Interface edits in a nanobody against a DUF4440 domain-containing protein

The target, a DUF4440 domain-containing protein from Bacteroidota: MKKVHYFVVIFIMISISGYCQSKQQKEVTAAVELLKRGIVDADKGLLGSITADQLVYGHSNGKVQNKSEFISEILDTKTMDYSSIDLSDQTIQISGNAAVVHCIYSAETISKGAPGHLKIGVMLIWQKQHGAWKLLARQAYKV

The starting nanobody (VHH): QVQLQESGGGLVQAGGSLRLSCAASGNIPSVDVMGWYRQAPGKEREFVAAIIWGRTTLYADSVKGRFTISRDNAKNTVYLQMNSLKPEDTAVYYCASLESRYWGQGTQVTVSS

Predicted complex (target, then binder):
Amino acid sequence: MKKVHYFVVIFIMISISGYCQSKQQKEVTAAVELLKRGIVDADKGLLGSITADQLVYGHSNGKVQNKSEFISEILDTKTMDYSSIDLSDQTIQISGNAAVVHCIYSAETISKGAPGHLKIGVMLIWQKQHGAWKLLARQAYKV
Amino acid sequence: QVQLQESGGGLVQAGGSLRLSCAASGNIPSVDVMGWYRQAPGKEREFVAAIIWGRTTLYADSVKGRFTISRDNAKNTVYLQMNSLKPEDTAVYYCASLESRYWGQGTQVTVSS
């Protein structure tokens, strides 16, 4: 009787945990897509909603931006306009209210009228804040 | 093709409430992100709220705590509950499928002082 109840409880907890993990992975995937959308569309409100107030946004050249600096740069489409962003080799690791996303980031850009292409490795750190996944940190590196 | 149709707009006094609905006709991917945008006369269209697959929601700072977005996948419908309305909320409200890039025709919300 007790052994059977333990086995059933363990099975239910394992199943619930697996279901929650799959659902959180889909939520983080959608948040990553919203970040891409915000960058490509230069959408101030969306970018403000998907990023944490404490955002640390590191570039492959060593530049580090806070939230307002990141958003301001994206909104300056005369200097750099992102026409498309592709994320490949994406992995998602979730630990409680934190998620680590690693991917290869390829972007087509227009810089002062000239087409360009960017390919970098990216680590994204997401934190669930008040029920929503927010980008807490991003670090890029050269591949 | 997918069409989005908003409803529930109208005239309401400040402090009042409205519930907007957005019915989709056609197939929207179940993982698509649905959202609401608004545009006041002479202003750019601005983000209001989005709902990510499941129950994750995002809000513009100007509406946080007053507006609630929700989704009924069985009815293929997205809702925007708007409480404590202010004259500054006066705008045409648009429903959008953000990843698939479909837009509705808009519904007018007018908040009188």
């Amino acid at each position: 009787m007790k052994k059977v109840h333990y086995f059933v409880v363990i099975f239910i907890m394992i199943s619930i945990s697996g279901y929650c993990q799959s659902k959180q992975q889909k939520e983080v995937t959608a948040a990553v897509e919203l970040l891409k959308r915000g960058i490509v569309d230069a959408d101030k409100g969306l970018l403000g909603s998907i990023t944490a107030d404490q955002l640390v946004y590191g570039h492959s050249n060593g530049k580090v931006q806070n939230k307002s600096e990141f958003i301001s740069e994206i909104l300056d489409t005369k200097t750099m306009d992102y026409s498309s962003i592709d994320l490949s080799d994406q992995t998602i690791q979730i630990s409680g209210n934190a998620a680590v996303v690693h991917c290869i980031y390829s972007a087509e850009t227009i810089s002062k009228g000239a087409p360009g292409h960017l390919k970098i490795g990216v680590m994204l750190i997401w934190q669930k804040q008040h029920g929503a996944w927010k980008l807490l940190a991003r670090q890029a590196y050269k591949v | 093709q997918v069409q989005l149709q908003e409803s529930g707009g109208g005239l309401v006094q400040a402090g009042g409430s409205l519930r907007l609905s957005c019915a989709a006709s056609g197939n929207i991917p179940s993982v698509d992100v649905m959202g609401w945008y608004r545009q006041a006369p002479g202003k750019e269209r601005e983000f209001v709220a989005a709902i990510i697959w499941g129950r994750t929601t995002l809000y513009a700072d100007s509406v946080k705590g007053r507006f609630t977005i929700s989704r009924d996948n069985a009815k293929n419908t997205v809702y925007l509950q708007m409480n404590s309305l202010k004259p500054e909320d006066t705008a045409v409200y648009y429903c959008a499928s953000l990843e698939s890039r479909y837009w509705g025709q808009g519904t007018q919300v007018t908040v009188s002082s």

The site is a helical surface running from target Lys23 to Ile50, with Gly131 to Lys134, a loop leading into a strand, alongside it. Target Ala30, Leu34, Leu46 and Ile50 offer hydrophobic surface, bordered by charged residues such as Glu27, Glu33, Arg37, Asp41 and Asp43. The starting binder meets this surface with all three CDRs and part of its framework, where Tyr37 hydrogen-bonds to target Asp43 and Phe47 rests on target Gly45 and Leu46.

Both chains are numbered sequentially, so binder positions follow no antibody scheme. Nothing here was measured: all structures and binding effects are computational predictions. Each trial edits the current lead, which at first is the starting design.

1. L98S/R101K, both in CDR3, comes out behind in the prediction. In the starting design, binder Leu98 makes a backbone hydrogen bond to target Arg37, and binder Arg101 forms a salt bridge with target Asp41 while sitting near the like charge of Arg37. The variant cannot be placed reliably on the target. Serine gives up hydrophobic bulk and lysine offers fewer hydrogen-bonding options than arginine, but neither can be singled out.

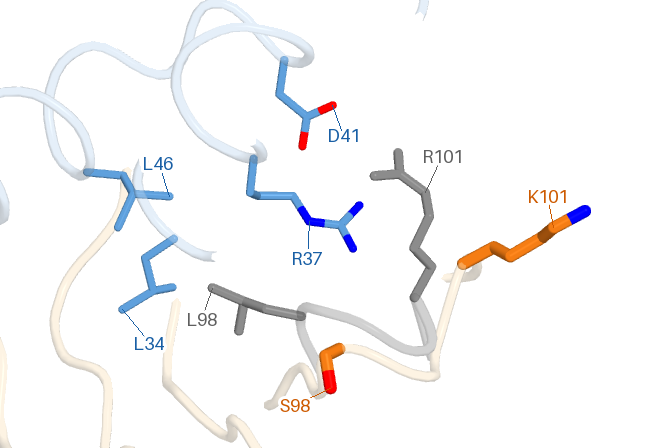
L98S/R101K laid onto the earlier design's pose, with old side chains in gray, new ones in orange, and target Leu34, Arg37, Asp41 and Leu46 in blue. In every panel, a dashed line is a polar contact in that particular model; the discussion ignores those that don't recur across predictions.

2. V33T/L98A gives a predicted loss. Binder Val33, in CDR1, lies against target Leu34, and threonine puts a hydroxyl where a methyl was. Alanine shortens binder Leu98, although it could in principle keep the backbone bond to target Arg37. The model settles on no dependable binding arrangement, so reduced hydrophobic contact is only a plausible explanation.

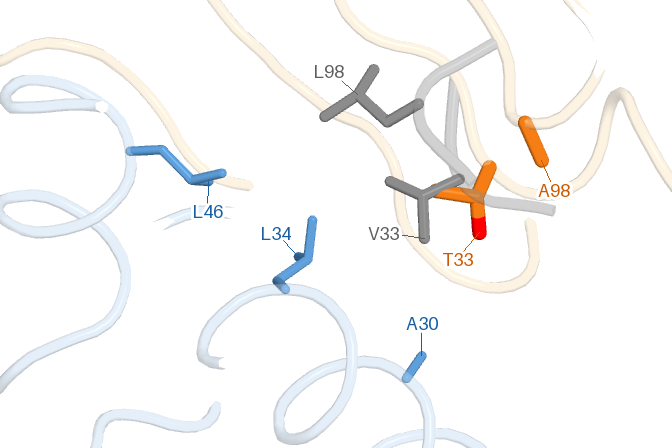
V33T/L98A laid onto the earlier design's pose, beside target Ala30, Leu34 and Leu46.

3. With W53Q/E99Q, the design falls behind in the prediction. Binder Trp53, in CDR2, leans on target Lys23 and Lys26, whose long aliphatic stems suit an aromatic ring. Binder Glu99, in CDR3, makes a backbone hydrogen bond to target Arg37 and presses against the like-charged Glu33. Glutamine should relieve that repulsion, so the missing tryptophan is a reasonable suspect, but the variant's placement is too uncertain to tell.

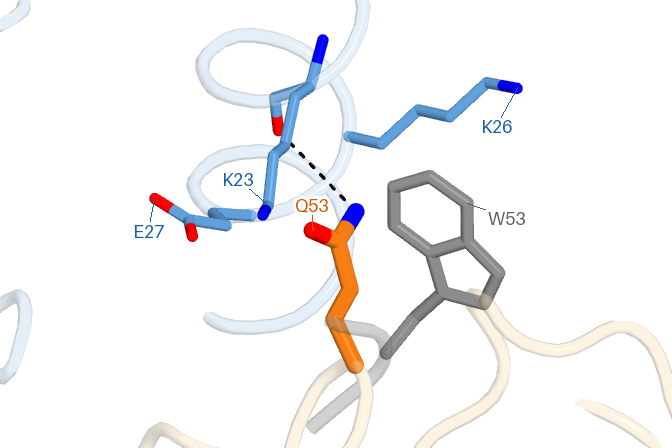
W53Q shown with target Lys23, Lys26 and Glu27.

4. R55S, in CDR2, produces a large predicted gain and becomes the current lead. Binder Arg55 has no persistent contact with the target, and the serine only grazes target Lys23 and Glu27. Elsewhere, binder Tyr37 now packs against target Asp43 and binder Phe47 against target Ser49, while binder Tyr59 loses its backbone hydrogen bond to Ser49. These small shifts do not explain so large an effect. Removing a long, positive side chain near Lys23 may let the loop settle more comfortably.

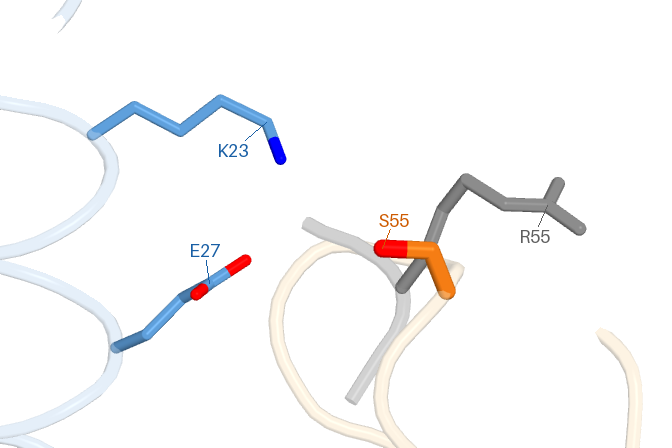
R55S shown with target Lys23 and Glu27.

5. L58D comes out far behind in the prediction. Binder Leu58, in CDR2, rests on target Ser49 and Ile50, and with aspartate there the complex has no well-defined arrangement. Because this is a single edit, the loss belongs to position 58. The likely reason is that a short, charged side chain is costly to strip of water and gives little back against an isoleucine.

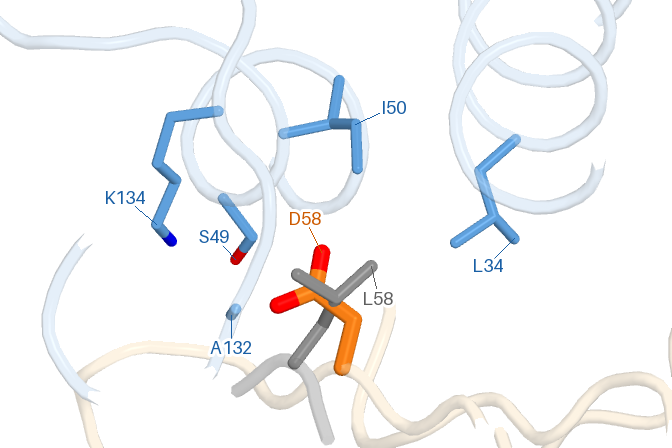
L58D shown with target Leu34, Ser49, Ile50, Ala132 and Lys134.

6. For T56S/L58Y, both in CDR2, the predicted gain is large, and both edits pass into the current lead. Binder Tyr58 keeps the leucine's contacts with target Ser49 and Ile50, extends to Leu34, Ala132, Trp133 and Lys134, and hydrogen-bonds to the Trp133 backbone. At binder position 56, threonine's packing on target Ala132 gives way to serine's light touch on Glu27 and Gly131. Binder Tyr37 also loses its packing on target Asp43, and binder Glu99 sits near target Glu33. The contacts point to the tyrosine, which spans the helical surface and the strand, although this trial does not separate the edits.

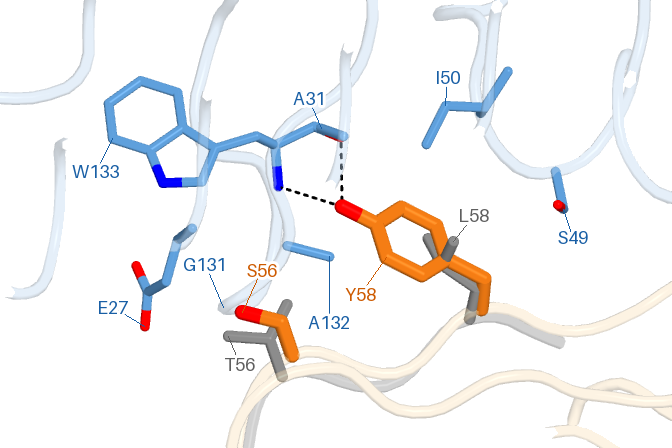
T56S/L58Y shown with target Glu27, Ser49, Ile50, Gly131, Ala132 and Trp133.

7. Y58Q/R101N brings a large predicted loss. Binder Gln58 still hydrogen-bonds to the backbone of target Trp133, adds hydrogen bonds to Ser49 and Lys134, and packs against Ser49 and Ile50. It gives up the ring's packing on Leu34 and along the strand. Binder Asn101 loses the salt bridge to target Asp41 and only brushes Arg37. Either edit could contribute, but the extra polar contacts at position 58 do not rescue the pair.

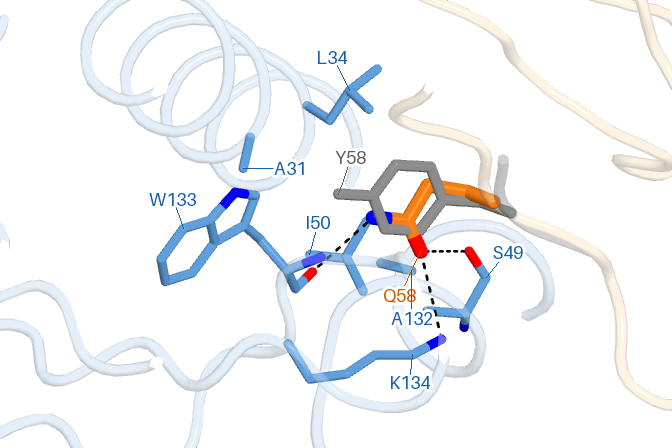
Y58Q shown with target Leu34, Ser49, Ile50, Ala132, Trp133 and Lys134.

8. S56N/R101G leaves the prediction about level, and the current lead stays. Binder Asn56 engages more than the serine does, hydrogen-bonding to target Glu27 and to the backbone of Gly131 and Trp133 while resting on Ala132. Binder Gly101 gives up the arginine's contacts, both the attraction to target Asp41 and the repulsion from Arg37. Elsewhere, binder Trp53 meets target Lys23, and binder Leu98 makes a backbone bond to target Arg37. The edits may offset each other, or each may matter little.

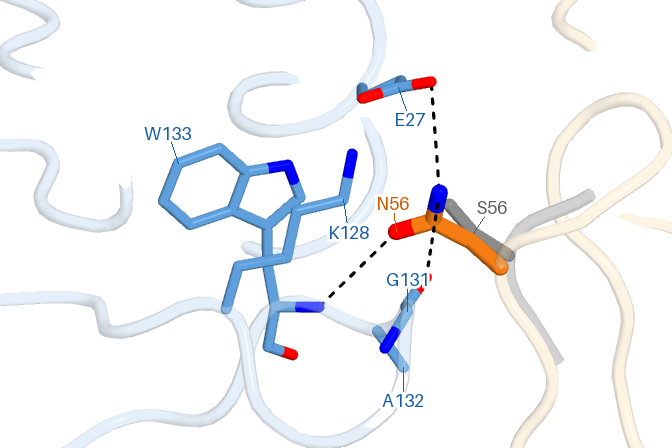
S56N shown with target Glu27, Lys128, Gly131, Ala132 and Trp133.

9. The prediction puts Y58F/L98V behind the current lead. Binder Phe58 keeps most of the ring's packing but, having no hydroxyl, loses the hydrogen bond to the target Trp133 backbone. Binder Val98 sits against target Leu34, where the leucine only skims Leu34, Arg37 and Leu46. The framework shifts too: binder Tyr37 loses its hydrogen bond to target Asp43, and binder Phe47 trades packing on target Ser49 for a backbone bond to Asp43. The missing hydroxyl is a plausible cause, though the valine may share responsibility.

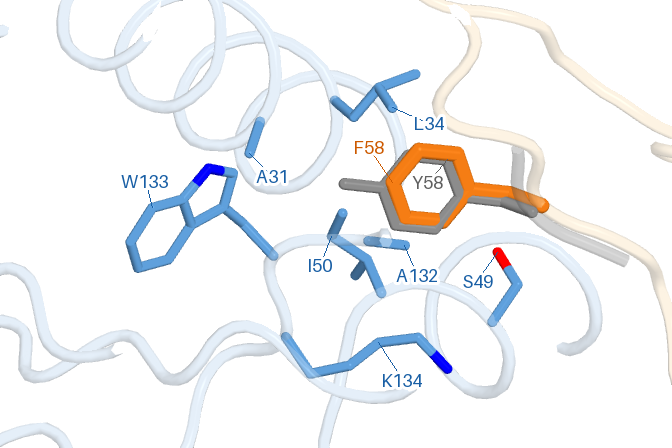
Y58F shown with target Leu34, Ser49, Ile50, Ala132, Trp133 and Lys134.

10. S55Q/Y59H, both in CDR2, makes no appreciable difference to the prediction and is not kept. Binder Gln55 has no lasting target contact, and binder His59 grazes target Ser49 much as the tyrosine does. New packing of binder Ile52 on target Glu27 and of binder Trp53 on target Lys23 brings no net benefit. Since glutamine is tolerated here, the gain from R55S probably comes more from losing arginine than from anything specific to serine.

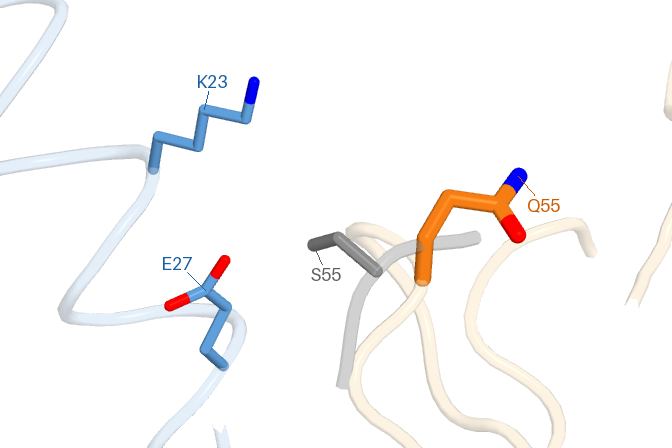
S55Q shown with target Lys23 and Glu27.

11. I52Y/Y58P ends up far behind in the prediction. Binder Ile52, in CDR2, lies on target Ala30 and Leu34, whereas the bulkier tyrosine keeps only Ala30, which binder Val33 now also touches. Binder Pro58 retains target Ser49 and Ile50 but loses Leu34 and the whole strand, including the hydrogen bond to Trp133. Both edits thus uncover Leu34, and proline may also strain the binder's backbone.

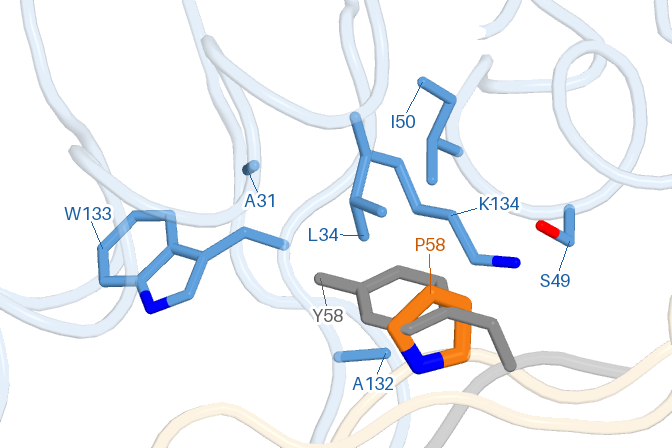
Y58P shown with target Leu34, Ser49, Ile50, Ala132, Trp133 and Lys134.

12. S56A/Y58F registers a large predicted loss. Each edit removes a hydroxyl. Binder Ala56 no longer keeps even the serine's light contact with target Glu27 and Gly131, and binder Phe58 holds only target Leu34 and Ile50. Binder Ile52 also slips off Leu34. With neither position engaging the stretch from Gly131 to Lys134, this side of CDR2 appears to lose its anchorage.

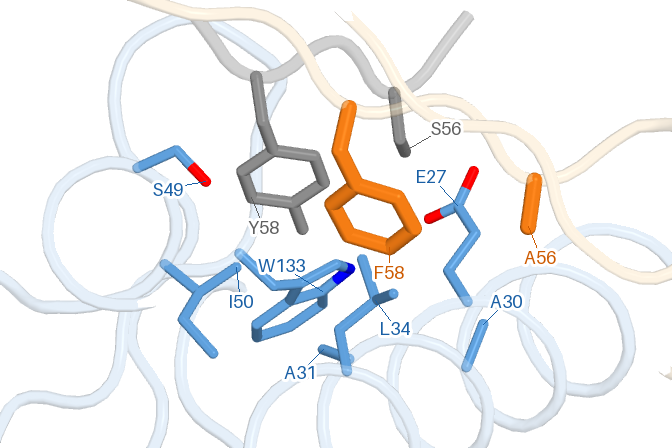
S56A/Y58F shown with target Glu27, Ala30, Leu34, Ser49, Ile50 and Trp133.

13. Y58F/Y59H comes out behind in the prediction. Binder Phe58 packs against target Leu34, Ser49, Ile50 and Ala132, but loses Lys134 and both the packing and the hydrogen bond at Trp133. Binder His59 remains marginal beside target Ser49. Because that histidine was tolerated in trial 10, the loss most likely reflects the tyrosine hydroxyl missing from position 58.

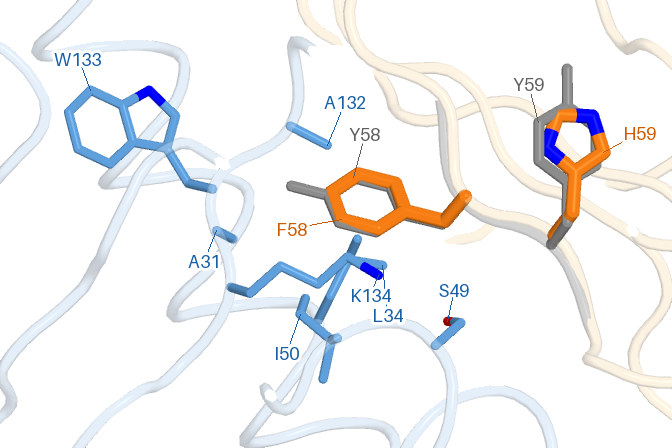
Y58F shown with target Leu34, Ser49, Ile50, Ala132, Trp133 and Lys134, in the Y58F/Y59H variant.

14. With Y58V/Y59S, the predicted loss is large. Binder Val58 touches target Leu34, Ser49 and Ile50 but does not reach the strand, and it has no polar group to offer the Trp133 backbone. Binder Ser59 skims target Ser49 as before, while binder Arg101 stops packing against target Arg37. The contacts suggest that hydrophobicity without reach is insufficient at position 58, though an effect of Ser59 on the binder's own structure cannot be excluded.

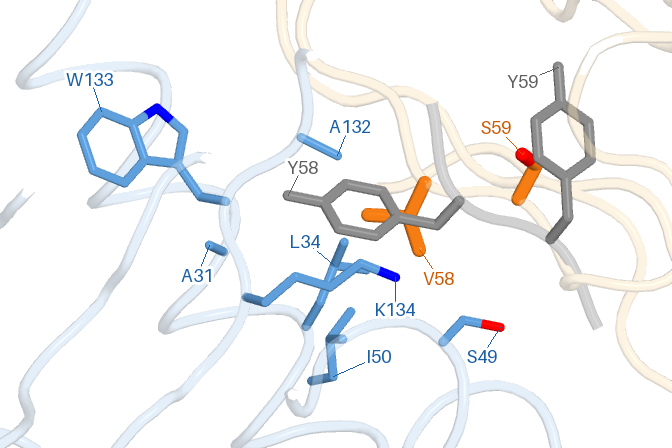
Y58V/Y59S shown with target Leu34, Ser49, Ile50, Ala132, Trp133 and Lys134.

15. I28P/S56T is about even with the current lead in the prediction and is set aside. Binder position 28, in CDR1, makes no sustained target contact as either isoleucine or proline. Binder Thr56 recovers its original packing on target Ala132. Elsewhere, binder Leu98 settles against target Leu34 and binder Glu99 moves away from target Glu33. Restoring threonine at no evident cost supports Tyr58 as the main source of the gain in trial 6.

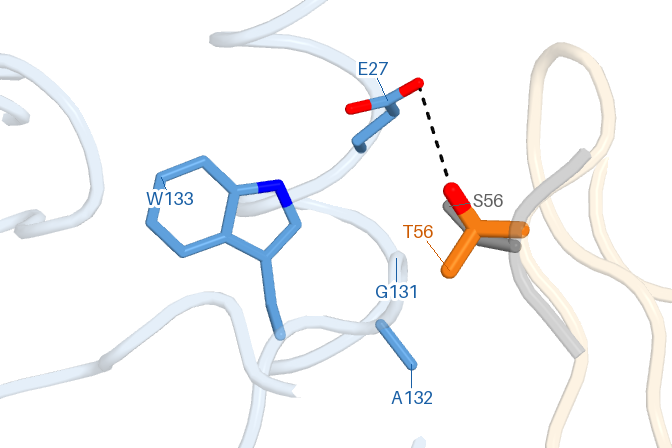
S56T shown with target Glu27, Gly131, Ala132 and Trp133.

16. Y58F/R101K falls far behind in the prediction. Binder Phe58 again preserves most of the packing and loses the hold on target Trp133. Binder Lys101 stays against the like-charged target Arg37 but no longer forms the salt bridge to Asp41. Keeping the repulsion without the attraction may add to the loss, whereas the glycine tolerated in trial 8 removes both.

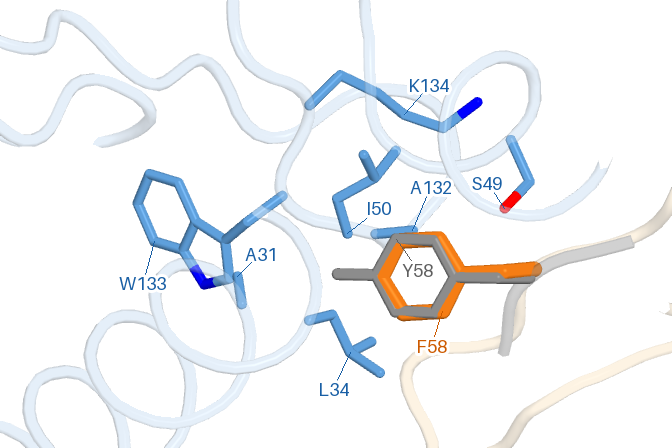
Y58F shown with target Leu34, Ser49, Ile50, Ala132, Trp133 and Lys134, in the Y58F/R101K variant.

17. S56N on its own leaves the prediction essentially unchanged, so serine is retained. Binder Asn56 rests on target Ala132 and hydrogen-bonds to the Trp133 backbone, and binder Trp53 picks up target Lys23. The new bond may only repay the cost of taking the amide out of water. This also clarifies trial 8: asparagine alone brings no clear gain, so removing Arg101 probably costs little in that setting.

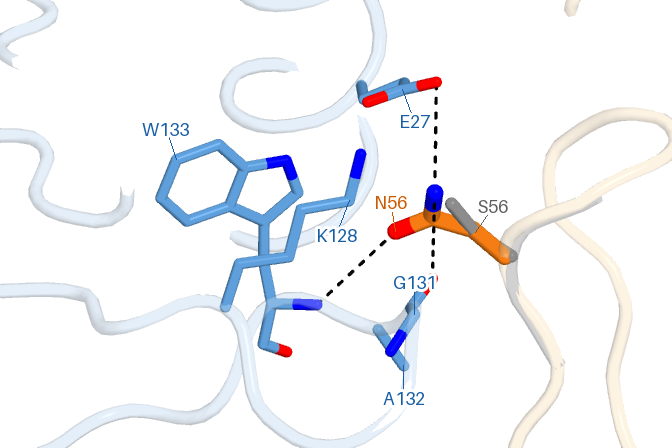
S56N shown with target Glu27, Lys128, Gly131, Ala132 and Trp133.

18. I52T/E99L comes out ahead in the prediction and becomes the current lead. Binder Thr52 exchanges the isoleucine's contacts with target Ala30 and Leu34 for packing and a hydrogen bond at Glu27. The backbone of binder Gly54 and binder Ser56 now hydrogen-bond to that glutamate too. In CDR3, binder Leu99 rests against target Glu33 without the former charge repulsion, and binder Leu98 packs on target Leu34. Both edits make chemical sense, and their shares of the gain cannot be separated.

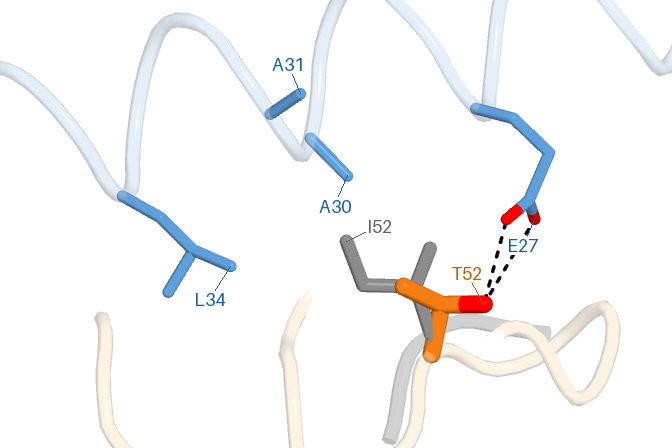
I52T shown with target Glu27, Ala30, Ala31 and Leu34.

The best design overall carries I52T/R55S/T56S/L58Y/E99L. It comes out far ahead of the start in the prediction, and its interface is modelled with confidence.

Its sequence: QVQLQESGGGLVQAGGSLRLSCAASGNIPSVDVMGWYRQAPGKEREFVAAITWGSSTYYADSVKGRFTISRDNAKNTVYLQMNSLKPEDTAVYYCASLLSRYWGQGTQVTVSS

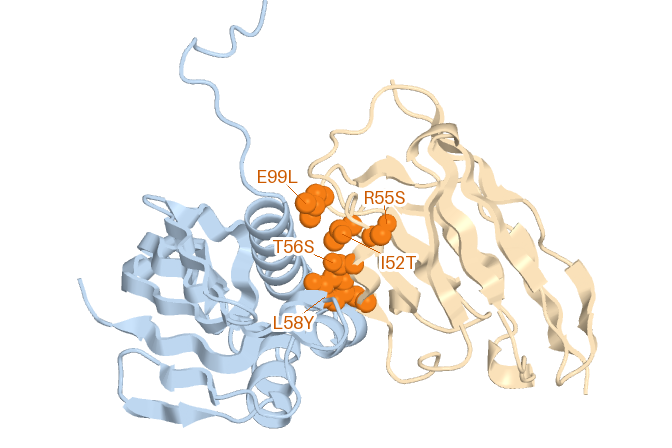
The whole final complex, with the target in pale blue, the binder in pale orange, and side chains that differ from the start as orange spheres.

Above all, the predictions favor tyrosine at binder position 58. Its ring covers target Leu34, Ser49, Ile50, Ala132 and Lys134, and its hydroxyl can reach the Trp133 backbone. Every variant that replaces this tyrosine falls behind, whether it keeps the ring or the hydrogen bond, although each also carries a second edit. Aspartate there is strongly disfavored even against leucine.

Around target Glu27, the predictions favor small hydrogen-bond donors: binder Thr52, the Gly54 backbone and Ser56. Threonine and asparagine also serve at position 56, and serine or glutamine suits position 55, where arginine is best avoided. Beside target Glu33, the favored design has leucine at binder position 99 in place of a like-charged glutamate.

The rest of the modelled interface is carried by binder Val33 and Leu98 on the hydrophobic surface around target Leu34, and by framework Tyr37 and Phe47 at target Asp43 and Leu46. Variants that shrink Leu98 or replace Val33 or Trp53 fall behind, though only as paired edits. Binder Arg101 pairs with target Asp41 but appears dispensable in at least one setting, while both variants with lysine there show predicted losses. Binder positions 28 and 59 contribute little direct contact and seem to leave more freedom.